# An antibody Fv against a UPF0033 domain-containing protein

The starting design is an antibody Fv that sits across a helix, a loop and a strand of its target, a UPF0033 domain-containing protein. All structures and binding effects described here are computed, not measured.

Target: MVEGKDATHLLDVLGFFCPVPVVEAKQALSNMEIGSVLQVLASDPETLHDIPLMIGRTPHELLSVQSNQGEYTFLIEVRRDA

Starting design: VH: QVQLQESGPGLVKPSETLSLTCTVSGFSLDIGLNHWVRQAPGKGLEWLGVIWTFGEAYYNTPFTSRLTISVDTSKNQFSLKLSSVTAADTAVYYCARQDFGQGPHWGQGTLVTVSS VL: EIVLTQSPDFQSVTPKEKVTITCRASQSVWSRLHWYQQKPDQSPKLLIKHATELESGIPSRFSGSGSGTDFTLTINSLEAEDAATYYCQQYDFDSSTFGQGTKLEIK

A model of the two together, with the target as the first chain:
Amino acid sequence: MVEGKDATHLLDVLGFFCPVPVVEAKQALSNMEIGSVLQVLASDPETLHDIPLMIGRTPHELLSVQSNQGEYTFLIEVRRDA
Amino acid sequence: QVQLQESGPGLVKPSETLSLTCTVSGFSLDIGLNHWVRQAPGKGLEWLGVIWTFGEAYYNTPFTSRLTISVDTSKNQFSLKLSSVTAADTAVYYCARQDFGQGPHWGQGTLVTVSS
Amino acid sequence: EIVLTQSPDFQSVTPKEKVTITCRASQSVWSRLHWYQQKPDQSPKLLIKHATELESGIPSRFSGSGSGTDFTLTINSLEAEDAATYYCQQYDFDSSTFGQGTKLEIK
Repeated sequence: MVEGKDATHLLDVLGFFCPVPVVEAKQALSNMEIGSVLQVLASDPETLHDIPLMIGRTPHELLSVQSNQGEYTFLIEVRRDA
Repeated sequence: QVQLQESGPGLVKPSETLSLTCTVSGFSLDIGLNHWVRQAPGKGLEWLGVIWTFGEAYYNTPFTSRLTISVDTSKNQFSLKLSSVTAADTAVYYCARQDFGQGPHWGQGTLVTVSS
Repeated sequence: EIVLTQSPDFQSVTPKEKVTITCRASQSVWSRLHWYQQKPDQSPKLLIKHATELESGIPSRFSGSGSGTDFTLTINSLEAEDAATYYCQQYDFDSSTFGQGTKLEIK
């Protein structure tokens, strides 16, 4: 749970490997409304590179990344072009 | 609370390697972006590069042949090596850490002078 | 490479006046832009994050606006302690750049 904003949507990709977590996160974000927050649960350590880099090519905002015993939690807020 | 402290020699001879370490304290386990920035006397801020805790380093283009940034998670440290230095590399060197969702935290800076 | 161009380079200002500083990016940086204040012999101090979000502990006379390529830092009623150099910074997860800086002096 990340302070400041609560997740509105959950994507559980625990146990999946590259590229599945990034592809699924992209797709989930494209279907969400502005201001919604996607929580992504992942375990592939490549997601620690791939998800931030993917978000950097979008208007969306990566709110937090947390790691607990090989499980990674990403919070991503949907934003649109200025 | 996160605190950063730069350390290393303040004087480096031309053609040698400048080596600095940033020690991060006041936090538990995290995943973040660890930056080096420098500022020549009387000049602006210049971004040098970044390293992720488990990731690769990315460097500002003019430095790709001379700059190495590394991380030692067991010591909560990240480091800079800049090879083949000249007087143009004289600057205050800052480390900075950007946590996702939180603003970057900066060290107090350390002056490195390149001189014979 | 993304180039940030600040304007003006230098401004001499009177206390209590409104001051604006602009930062123009060579291509869109969305809202991934920070503003810093730097006084002599100090590290940069974060003022505004993500283009518009005031950092905790920063006086409310500071504000940021803009997105995409055009950004503005505003000081609505200048105080003497606001004499400093101001920088914008764009960031991505694999790169960053700074504007050239804007120096404010008190008349």

Binder residues carry H: or L: for the heavy or light chain, and target residues have no prefix. Numbering is sequential along each chain.

The target helix runs through L48, H49, P52 and L53 to I55, G56 and R57. A loop from T58 to H60 then leads into the strand spanning E61 to S67. The heavy chain covers the early helix with H:W52 and reaches the strand with H:I31 and H:F100. The light chain rests L:F93 between helix and strand, places L:R32 and L:W30 around the loop, and pairs L:E53 with R79.

Each round makes a replacement in the parent, the best design so far.

## The end of the helix

Round 1 tries L:R32W, and the predicted verdict is a large loss. In the parent, this CDR-L1 arginine lies against G56 and hydrogen-bonds to the backbone of I55, G56, T58 and H60. A helix end exposes carbonyl oxygens, which suit arginine's positive, donor-rich tip. Tryptophan probably cannot reproduce that network, though its own position cannot be modelled reliably.

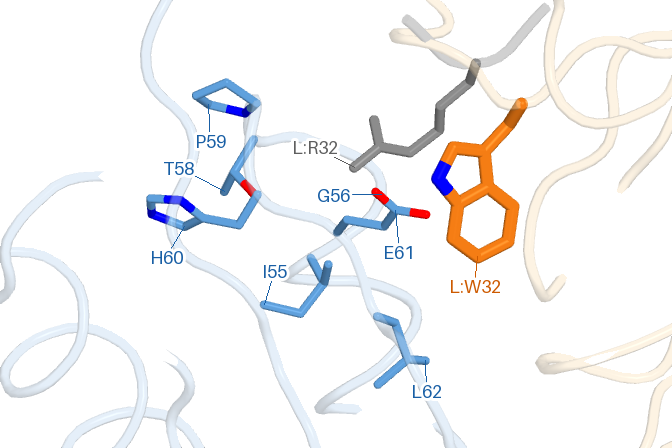
L:R32W, with the old side chain in gray, the new one in orange, and target residues including I55, G56, T58 and H60 in blue. Only one of the repeated predictions is pictured each time, with dashes for its possible hydrogen bonds; the discussion ignores those that don't recur across predictions.

In round 2, predicted affinity after L:R32S is sharply reduced. Again the model gives no trustworthy placement. Serine can donate a hydrogen bond, but it is presumably too short to reach the backbone groups that arginine bridges.

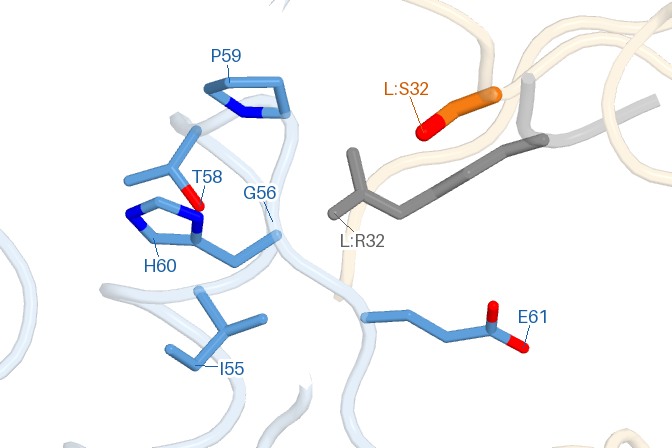
L:R32S beside target I55, G56, T58 and H60.

Relative to the parent, L:F93Y in round 3 is expected to bind better. The CDR-L3 ring keeps its contacts with P52, G56 and L62, adds I55, and now hydrogen-bonds to the L62 backbone. The hydroxyl plausibly supplies a polar anchor at no cost in packing. Elsewhere, L:R32 gains a salt bridge with E61, while H:G101 loses a backbone hydrogen bond to L63. L:F93Y is carried forward.

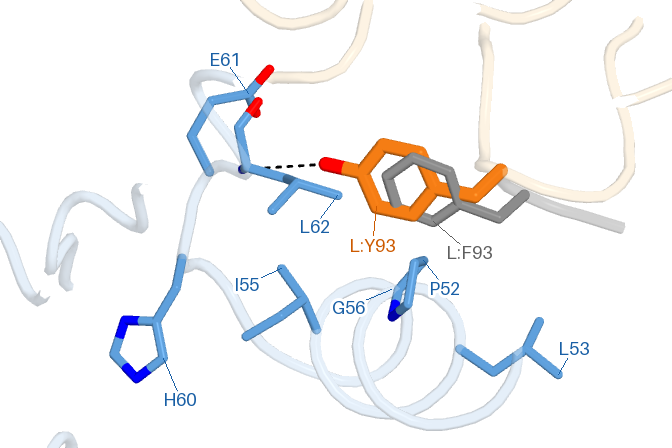
L:F93Y among target P52, I55, G56 and L62.

## CDR-L1 and the target loops

With L:W30Y in round 4, the modelled complex is about as tight as the parent's. Either ring lies against R57, T58, P59 and D81, and the hydrogen bond to the target backbone shifts from T58 to R57. L:R32 loses its bonds to I55 and E61 at no evident net cost. Both aromatics seem to cover this loop adequately, and the parent stays.

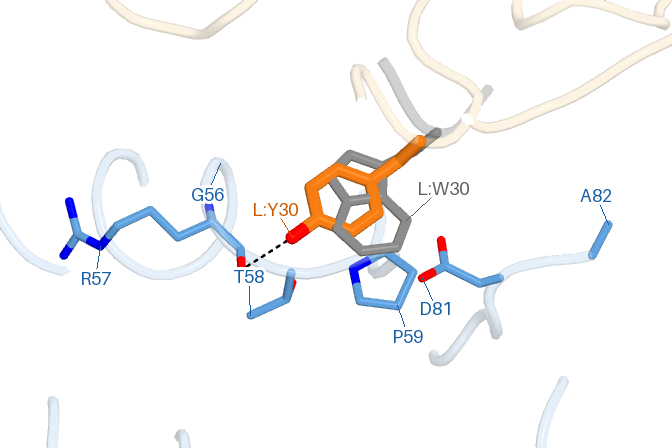
L:W30Y against target R57, T58, P59 and D81.

Round 5 brings L:S31K, which matches the parent in predicted binding. Neither serine nor lysine keeps a stable contact with the target, so the added charge apparently finds no partner. Serine is retained.

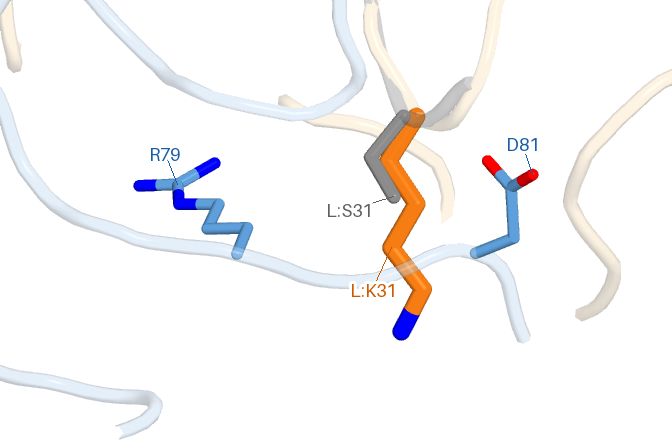
L:S31K with target R79 and D81.

## The heavy chain at H49 and L63

In round 6, the H:Y58M variant is computed to bind about as tightly as the parent. Methionine gives up the CDR-H2 tyrosine's hydrogen bond to H49 and makes no lasting contact, while H:F100 comes away from S64. These interactions seem to contribute little.

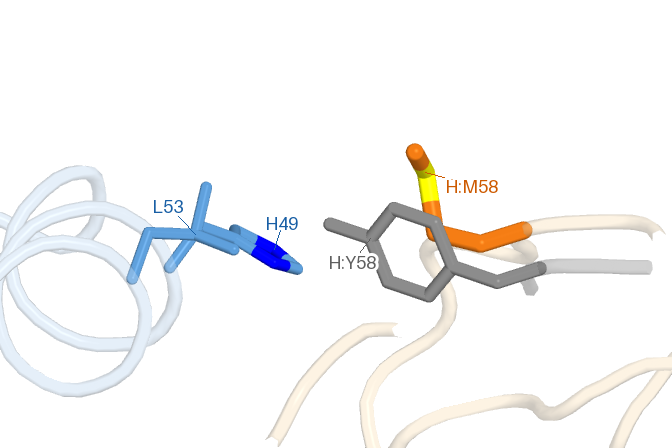
H:Y58M with target H49 and L53.

Round 7 tries H:Y58S, and the predicted verdict is neutral. The bond to H49 disappears again, this time along with the salt bridge from L:R32 to E61. Hydrogen bonds compete with water, which may explain why the one to H49 is dispensable. Neither replacement of H:Y58 is kept.

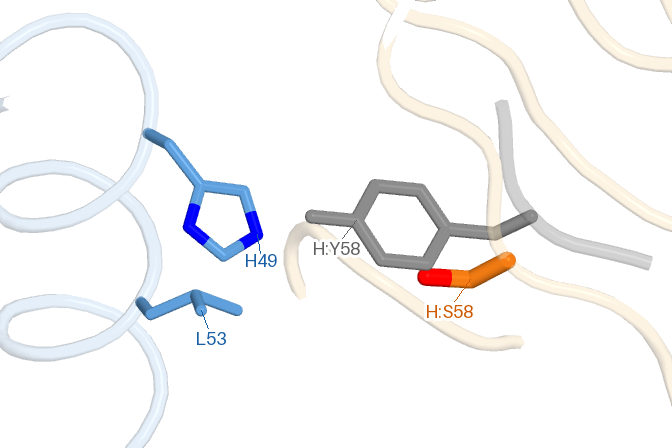
H:Y58S with target H49 and L53.

In round 8, expected affinity after H:G101A is essentially unchanged. The CDR-H3 glycine only grazes L62 and L63 in the parent, whereas alanine settles against L63. There appears to be room for a methyl group but little reward for it, and glycine stays.

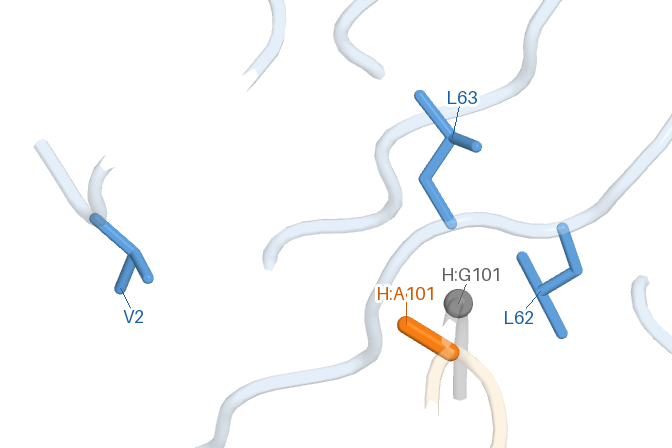
H:G101A beside target L62 and L63.

## The light chain around G56

Compared with the parent, L:D92N in round 9 is predicted to bind better. The CDR-L3 aspartate hardly reaches G56, but asparagine rests on it and hydrogen-bonds to its backbone. The likely reason is that an amide can donate to a carbonyl that a similarly sized carboxylate would repel. L:Y93 also gains a hydrogen bond to E61, and H:F100 trades contact with S64 for P52. L:D92N joins the parent.

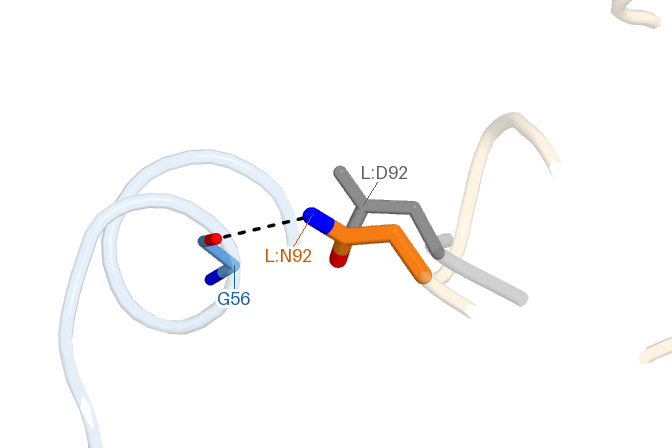
L:D92N next to target G56.

With L:R32T in round 10, the modelled complex is far looser than the parent's. Threonine merely brushes G56 and T58, forfeiting arginine's backbone network and its salt bridge to E61. The neighbours suffer too: L:N92 loses its hydrogen bond to G56, and L:Y93 loses I55 and E61. New contacts from H:W52, L:W30 and L:H50 do not compensate. Together with the tryptophan and serine results, this suggests that the site needs both arginine's reach and its donors.

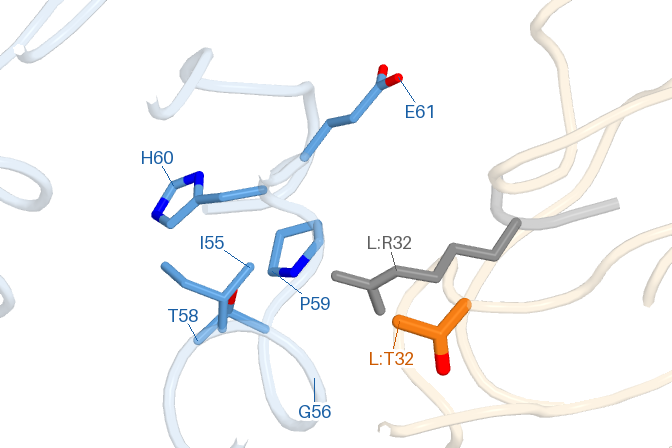
L:R32T beside target I55, G56, T58, H60 and E61.

Round 11 brings L:Y93M, which underperforms the parent in predicted binding. Methionine still touches P52 and L62, but loses the packing against I55 and G56 and the hydrogen bonds to E61 and L62. The salt bridge from L:R32 to E61 also goes. Since tyrosine outranks phenylalanine as well, ring and hydroxyl probably work together here. Tyrosine stays.

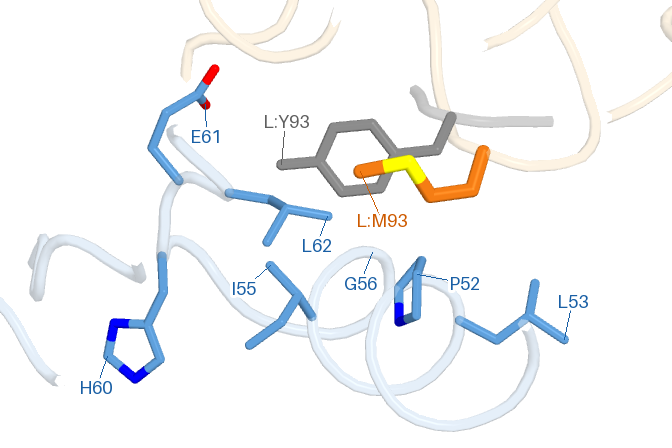
L:Y93M among target P52, I55, G56, E61 and L62.

## The strand and its surroundings

In round 12, the H:I31W variant is expected to bind about as tightly as the parent. This CDR-H1 position shifts from touching V65 and S67 to touching P52, L62 and V65. Meanwhile H:F100 loses P52, and H:G101 loses a backbone hydrogen bond with L62. The larger ring may simply exchange its neighbours' contacts for its own, and it is not kept.

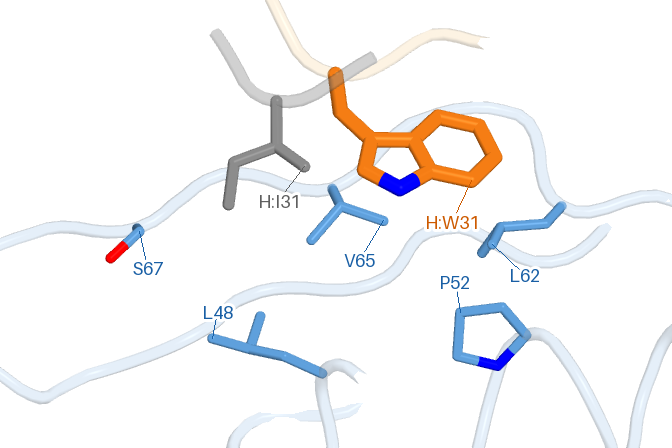
H:I31W with target P52, L62, V65 and S67.

Round 13 tries L:E53W, and the predicted verdict is a large loss. The CDR-L2 glutamate only skims R79 in this parent, although they form a salt bridge in the starting design. Tryptophan lies against M1 instead. Lost charge attraction or awkward bulk may contribute, but the contacts do not explain so large a drop.

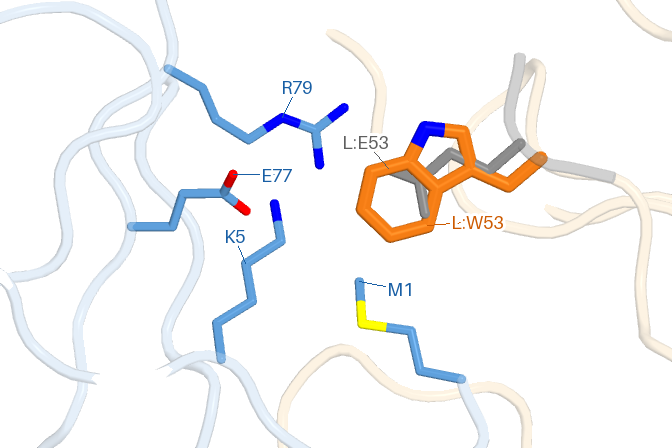
L:E53W with target M1, K5, E77 and R79.

In round 14, computed affinity after H:D99E is about the same. The CDR-H3 aspartate is at the fringe of L62 and L63, and glutamate makes no consistent contact. H:F54 picks up H49, while L:Y93 loses its bond to E61. Side-chain length seems to matter little between these acids, and the parent stands.

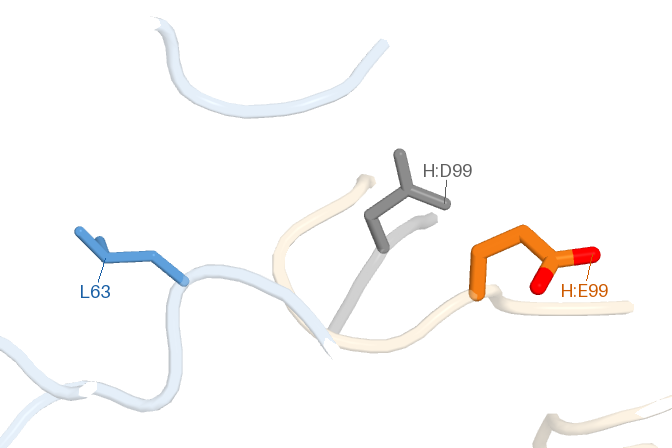
H:D99E near target L63.

Relative to the parent, H:F100P in round 15 is predicted to bind better. Phenylalanine contacts P52, L62 and V65, whereas proline sits against L62 and S64. H:W52 also loses H49 and L53, and L:R32 loses its bond to I55, so the contacts do not account for the gain. Proline restricts the backbone and might hold CDR-H3 in a favorable shape. The replacement is kept.

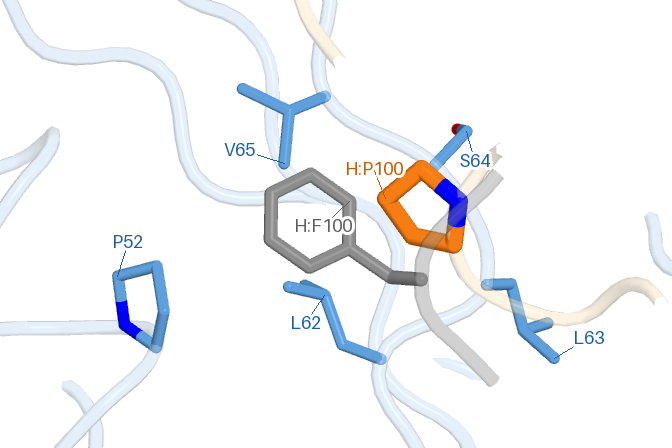
H:F100P with target P52, L62, S64 and V65.

## The whole interface

The best design of the series carries L:F93Y+L:D92N+H:F100P. It is predicted to bind far better than the starting design, and its interface is modelled with confidence.

Final design: VH: QVQLQESGPGLVKPSETLSLTCTVSGFSLDIGLNHWVRQAPGKGLEWLGVIWTFGEAYYNTPFTSRLTISVDTSKNQFSLKLSSVTAADTAVYYCARQDPGQGPHWGQGTLVTVSS VL: EIVLTQSPDFQSVTPKEKVTITCRASQSVWSRLHWYQQKPDQSPKLLIKHATELESGIPSRFSGSGSGTDFTLTINSLEAEDAATYYCQQYNYDSSTFGQGTKLEIK

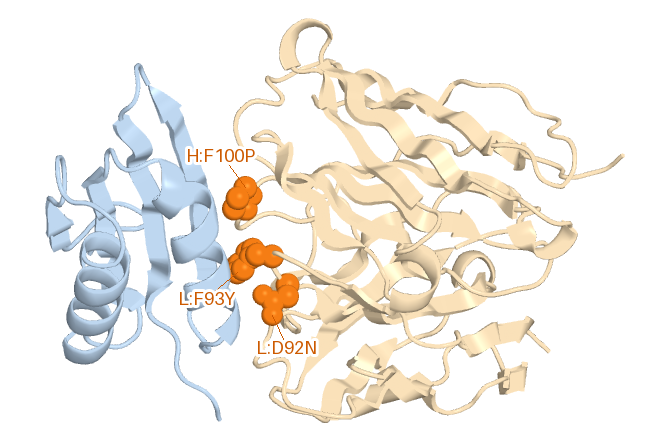
The final complex, with the target in pale blue, the binder in pale orange, and the side chains of L:F93Y+L:D92N+H:F100P as orange spheres.

Above all, the predictions favor hydrogen-bond donors aimed at the target's backbone where the helix ends and the strand begins. That means L:R32 reaching G56, T58 and H60, the neutral amide of L:N92 at G56, and L:Y93 packing against the helix while bonding to L62. They also favor proline at H:100 against the strand, and glutamate at L:53, which pairs with R79 in the final model.

Either tryptophan or tyrosine serves at L:30, and the replacements tried at L:31, H:31, H:58, H:99 and H:101 make little predicted difference. The changes to avoid, by these predictions, are a short or aromatic side chain at L:32, methionine at L:93, a return to aspartate at L:92, and tryptophan at L:53.